Minibinder design against a Fibrisoma response regulator receiver protein

The target was a response regulator receiver protein from Fibrisoma, possibly just one domain of it. Its site combined helical and loop surfaces, with hydrophobic side chains among charged and polar ones.

Target sequence: MKVPFLYIVDDDADYRFLLQRVFSQFLPHYSVQFLDSGQALLQQVAADTVRPNLILLDLNMPRLGGYDTLLQLKHPASGPTFDGPVLSSQHRWQSVPVVMMTNSSVSHELELCYEAGANSFIPKPTNPEQLLQTMRSICQYWLDMNRLPDD

Starting binder, 92 residues: LEEELIEFFEQALAEFEDGGDFEDLEDFRKEFNARFNGLSKEEALEILEDYEEEIKEEIEEEEGDEEYEEEIRLIGLFFLYISYIIIQADKQ

Structure prediction before any mutation:
């Protein structure tokens, strides 16, 4: 059986550091990889690397934001071009669940993300206890309980 | 300054283990901000990680299976909170 793993995409190095501690100390049985940009995520897709079981995607990132990253991931033929890899319209990662994370949002952003194919949309936790509990909950559902088609 | 920060971590850990919770760490956040604003975030986190490694080695040497698991969990929570405090201090 494949060990379930996830990508976490967030441009904030401090937030990635805190999440790295959460996973290493409390969630060591999940494999996690951190990426610092939407472009880095789309480069992994284009290289056709090992497909994750889950993607946590920060909404508010510079240059290529989380919404545009999600749109490219789920609907690669959509929208204006951007400085990044060209994805096949039927790449293997289109079925990967995406949980959007945001520091704050308006209702319009929430609607756009769900329409683009996000599976969930949550606020980024604001303290360490909430961060741990949120990551535990996300992993328990999406990695332990949720079923994905075979890669 | 590194020795002074390690002593600060030792005092904070002792209070945390003596029944403190995360609300008690607010006083340490204020004291950290006042005393260590001359350290970069990266310097403080490196010192914290070195201290964490030493503490985990000490716990492994003392070994008591049930107490070991709970102590490791509590230590993990402590270091997560201190990491957060150091990061928030840099954003001030």

All structures and effects on binding described here were computed, so they are plausible estimates rather than measurements.

The starting binder, which was the first running best, met the site with helices 3 and 4. Its Lys41, Glu52 and Lys91 formed salt bridges with target Asp14, Arg21 and Asp12, respectively. Binder Leu45, Leu77, Leu80, Tyr81, Tyr84 and Ile87 covered a patch that included target Phe17, Leu18, Val22, Phe26 and Pro128. All mutations below were in the binder.

Variant 1. It seemed that Lys41 to His with Glu52 to Gln, placed in the running best, was very unfavorable to predicted binding. Both helix 3 positions traded salt bridges for hydrogen bonds, His41 with target Asp14 and Gln52 with target Arg21. Hydrogen bonds from binder positions 52 and 56 to target Gln25 also disappeared. Largely neutral side chains were probably poor substitutes for complementary charges.

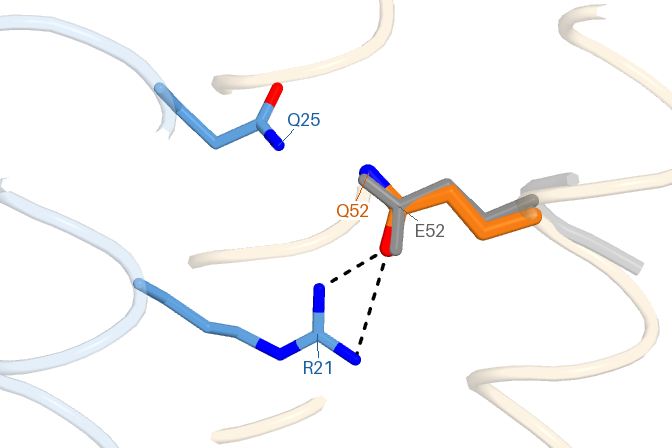
Glu52 to Gln beside target Arg21 and Gln25, with the old side chain gray, the new one orange and target residues blue. In every panel, a dashed line is a polar contact in that particular model; the text goes by what most predictions agree on, which may be fewer bonds.

Variant 2. In the Leu45 to Ile and Leu77 to Pro variant, predicted recognition of the target was poorer. Ile45 still lay against target Phe17 and Pro77 against target Phe26, but binder Lys56 lost its hydrogen bond to target Gln25. Proline lacks a backbone NH and may have strained helix 4, although its effect was not isolated.

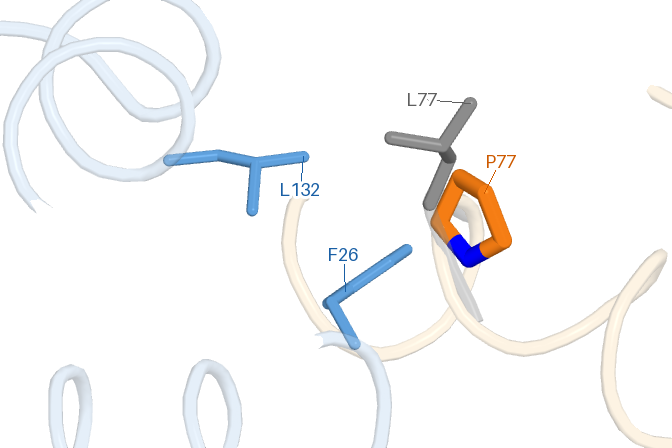
Leu77 to Pro near target Phe26 and Leu132.

Variant 3. Phe22 to His with Leu80 to Val made the binder's expected hold on the target worse. In helix 2, Phe22 had grazed target Glu129, whereas His22 made no lasting contact. Val80, in helix 4, still met target Val22 and Pro128 and added Arg21. Binder Tyr81 gained a hydrogen bond to target Glu129, while Tyr84 lost one to the backbone of target Thr126. These mixed changes did not clearly explain the decline.

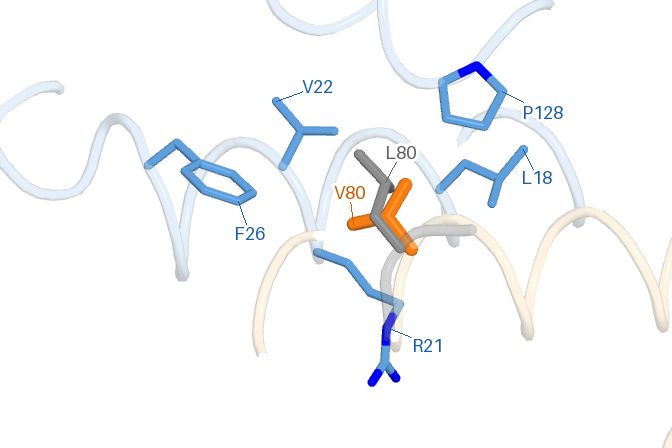
Leu80 to Val among target Leu18, Arg21, Val22, Phe26 and Pro128.

Variant 4. When Leu77 to Thr and Tyr84 to Trp were introduced, modelled binding was left essentially unchanged. Trp84 gave up tyrosine's hydrogen bond but spread its larger ring over target Thr126 and Leu131, as well as Leu18, Asn127 and Pro128. The shorter Thr77 only skimmed target Phe26. A gain and a loss may have cancelled, and neither mutation was kept.

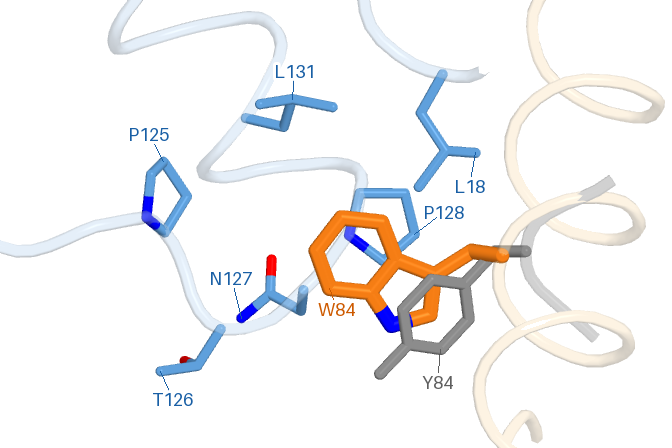
Tyr84 to Trp beside target Leu18, the Pro125 to Pro128 stretch and Leu131.

Variant 5. The predicted effect of Phe22 to Val, Leu45 to Phe, Glu52 to Asp and Ile87 to Gln was a large reduction in binding. The binder could not be placed reliably, so the new contacts were unknown. Shortening the partner of target Arg21, adding bulk beside target Phe17 and putting a polar group by target Leu18 could each have contributed.

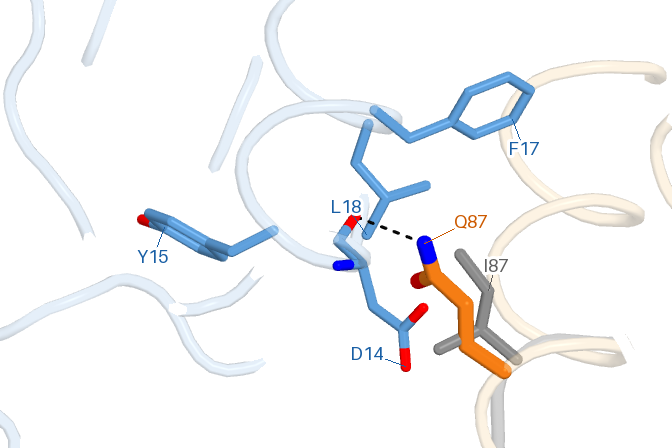
Ile87 to Gln near target Asp14, Tyr15, Phe17 and Leu18.

Variant 6. Arg29 to Gln, placed in the running best, seemed favorable to predicted binding. Neither side chain at this helix 2 position touched the target consistently. The only new feature, binder Asp90 approaching the like-charged target Asp14, did not explain the gain. This variant became the running best.

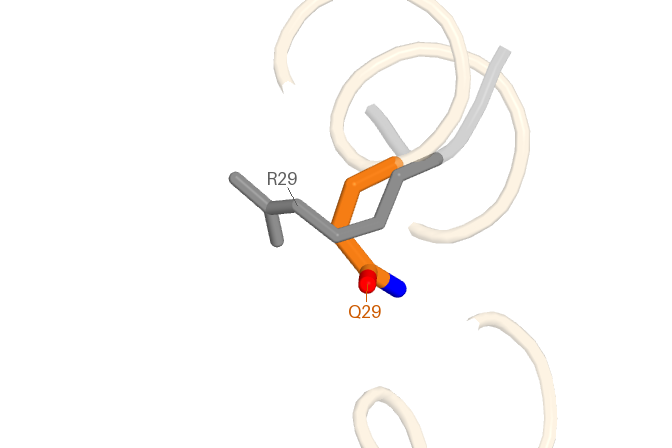
Arg29 to Gln, with no target residue close enough to be drawn.

Variant 7. With Lys41 to Arg, Phe79 to Tyr, Tyr84 to Glu and Lys91 to Arg, computed recognition was much poorer. The arginines preserved the salt bridges to target Asp14 and Asp12, and Tyr79 leaned more fully on target Arg21. Glu84, however, hardly reached target Leu18 and left Asn127 and Pro128. Replacing a ring with a charge on this largely nonpolar surface was the likeliest cause.

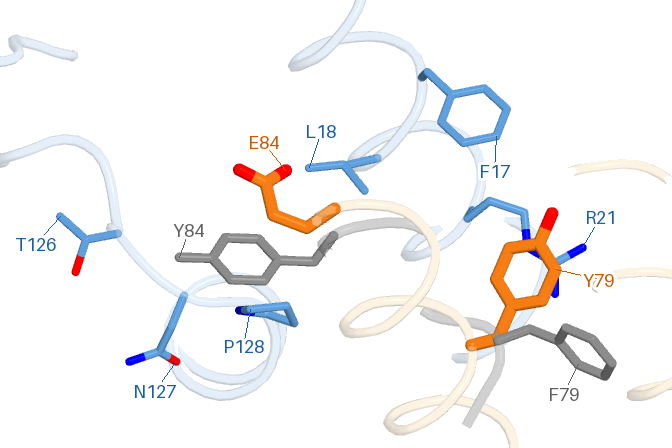
Tyr84 to Glu and Phe79 to Tyr near target Phe17, Leu18, Arg21 and Thr126 to Pro128.

Variant 8. Tyr81 to Phe made no appreciable difference to expected binding. Either ring rested against target Pro128, suggesting that the hydroxyl was dispensable here. Tyr81 was retained.

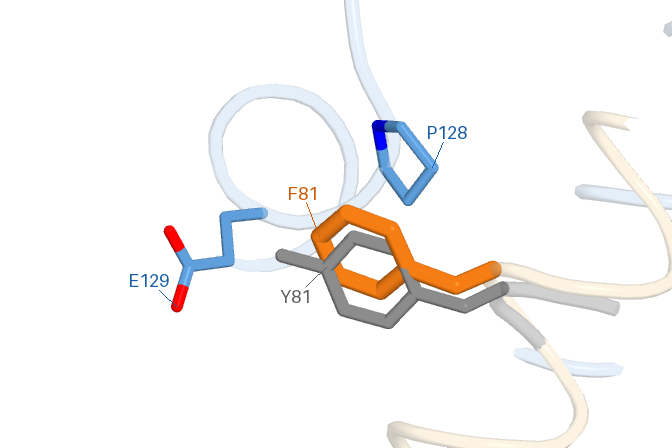
Tyr81 to Phe beside target Pro128 and Glu129.

Variant 9. When Glu52 to Lys, Ile72 to Phe, Phe79 to Leu and Ser83 to Ile were introduced, predicted binding was greatly weakened. Lys52 put a positive charge beside target Arg21 in place of a salt bridge, and Ile83 replaced a hydrogen bond to that arginine with nonpolar contacts to it, Phe17 and Leu18. Phe72 lost a faint contact with target Gln25, while Leu79 drifted from Arg21 toward Gln25. Binder Glu49 paired with the arginine instead, but contacts with target Phe26, Asn127 and Pro128 were lost. The charge reversal was a plausible contributor.

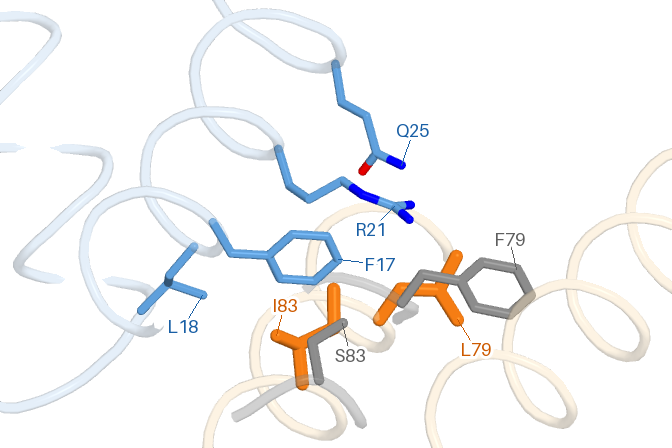
Ser83 to Ile and Phe79 to Leu near target Phe17, Leu18, Arg21 and Gln25.

Variant 10. The modelled effect of Glu52 to Asp, Ser83 to Val, Tyr84 to Leu and Ile87 to Leu was a steep reduction in binding. The binder shifted on the site, with Leu84 moving from target Leu18, Asn127 and Pro128 to Asp14 and Phe17. Val83 and Leu87 fell out of regular contact. Asp52 still paired with target Arg21, so that bridge alone was evidently insufficient, and the missing ring at position 84 may have unseated helix 4.

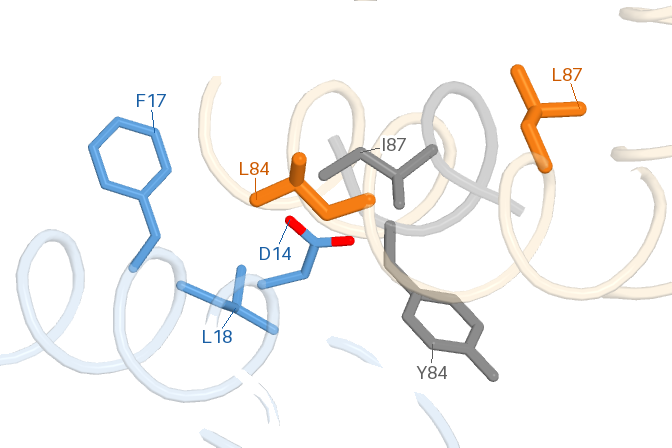
Tyr84 to Leu and Ile87 to Leu near target Asp14, Phe17 and Leu18, with the old binder laid onto the new pose.

Variant 11. Glu52 to Leu, on its own, seemed unfavorable to predicted binding. Leucine could not form the salt bridge to target Arg21 and found no other lasting partner. Binder Ser83 also lost its hydrogen bond to the arginine, and closer contact from Phe79 apparently did not compensate. This was the most direct evidence for an acid at position 52.

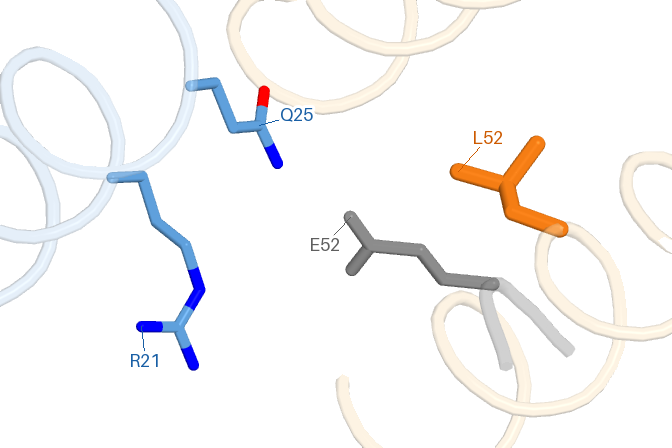
Glu52 to Leu beside target Arg21 and Gln25.

Variant 12. In the Ile87 to Val variant, computed recognition was intact. Valine kept the contacts with target Asp14 and Leu18 and also met Phe17, so either beta-branched side chain appeared to fit. Ile87 stayed.

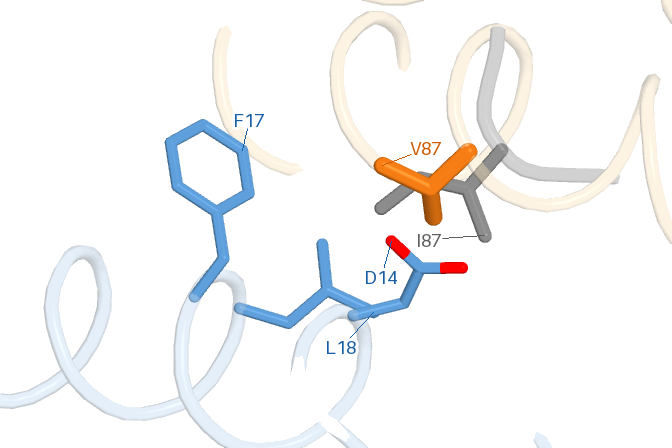
Ile87 to Val against target Asp14, Phe17 and Leu18.

Variant 13. Gly76 to Asn with Tyr84 to Trp was predicted to make the design bind better. Where glycine had only brushed target Gln25 and Phe26, asparagine supplied a side chain that lay against both. Trp84 again extended to target Thr126 and Leu131, and binder Ile87 reached target Phe17, although Ser83 lost its hydrogen bond to target Arg21. Fuller coverage probably helped, but neither mutation was tested alone. Both entered the running best.

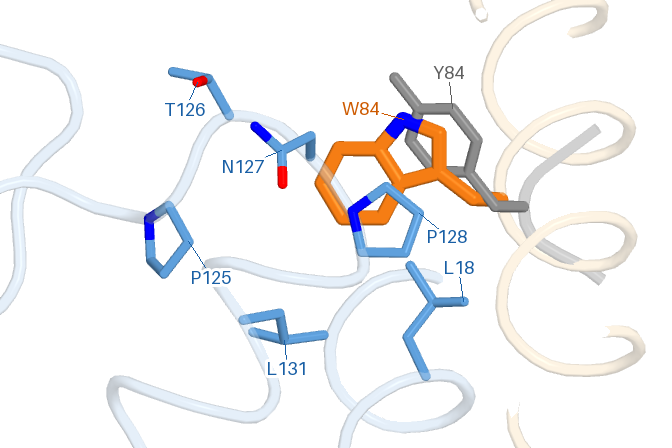
Tyr84 to Trp among target Leu18, Pro125 to Pro128 and Leu131.

Variant 14. When Leu25 to Val, Glu49 to Lys, Leu80 to Gln and Ser83 to Asn were introduced, expected binding was sharply weakened. Val25 lost light contacts with target Asn127 and Pro128, and Lys49 lost one with target Phe17. Asn83 settled against that ring while binder Leu45 left it. Gln80 hydrogen-bonded to target Arg21 and the Leu18 backbone but abandoned Val22. The new bonds may not have repaid burying a polar group in a hydrophobic spot.

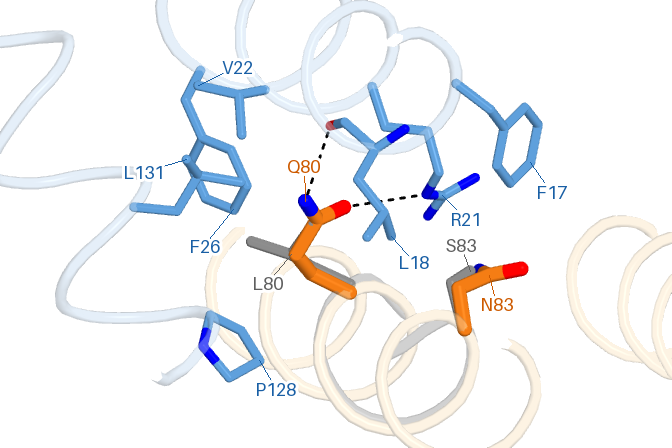
Leu80 to Gln and Ser83 to Asn near target Phe17, Leu18, Arg21, Val22, Phe26 and Pro128.

Variant 15. The predicted effect of Phe22 to Tyr, Arg73 to Tyr, Leu77 to Thr and Phe79 to Val was an improvement in binding. Position 22, previously out of steady reach, now lay against target Pro128 and Glu129, with a backbone hydrogen bond to the latter. Tyr73 engaged target Phe26 more fully than arginine had, perhaps covering for the lighter touch of Thr77. Val79, like phenylalanine, only grazed target Arg21. Binder Lys56 and Asn76 took over hydrogen bonding to target Gln25 from Glu52. The new tyrosines were plausible sources of the gain, which came despite binder Asp21 approaching the like-charged target Glu129. All four mutations were kept.

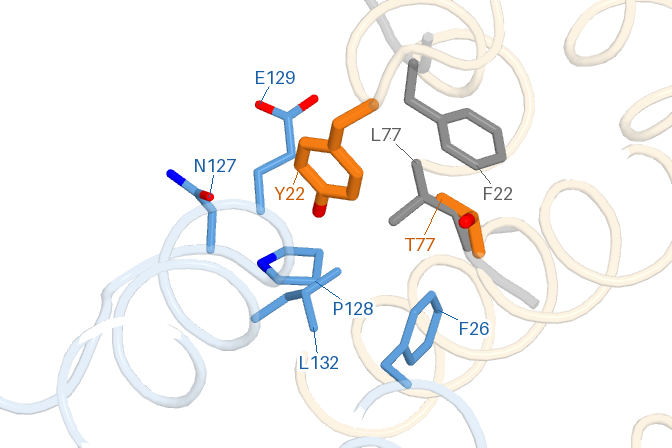
Phe22 to Tyr and Leu77 to Thr near target Phe26, Asn127, Pro128, Glu129 and Leu132.

Variant 15 was the best design overall, combining its mutations with Gln29, Asn76 and Trp84. It was predicted to bind far better than the start, with a confidently modelled interface.

Final binder: LEEELIEFFEQALAEFEDGGDYEDLEDFQKEFNARFNGLSKEEALEILEDYEEEIKEEIEEEEGDEEYEEEIYLINTFVLYISWIIIQADKQ

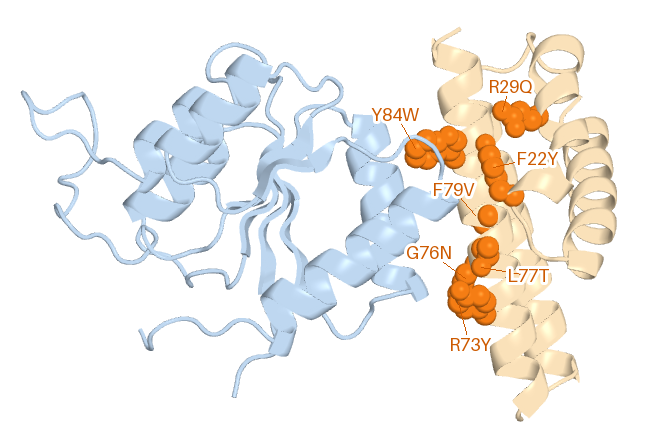
The final complex, with the target pale blue, the binder pale orange and side chains that differ from the start as orange spheres.

The predictions favored a hydrophobic core on helix 4. This meant a large aromatic at binder position 84 over target Leu18 and Pro128, leucine at 80 against target Val22, Tyr or Phe at 81, and Ile or Val at 87. Around it, they favored complementary charges, with binder Glu52 facing target Arg21, Lys41 facing Asp14 and Lys91 facing Asp12. The best design also covered target Phe17 with Leu45, Gln25 and Phe26 with Asn76 and Tyr73, and Pro128 and Glu129 with Tyr22, though these were not tested singly. The clearest change to avoid was losing the acid at 52. Combined mutations also argued against a nonaromatic residue at 84, a polar one at 80, proline in helix 4 and loss of the positive charge at 41.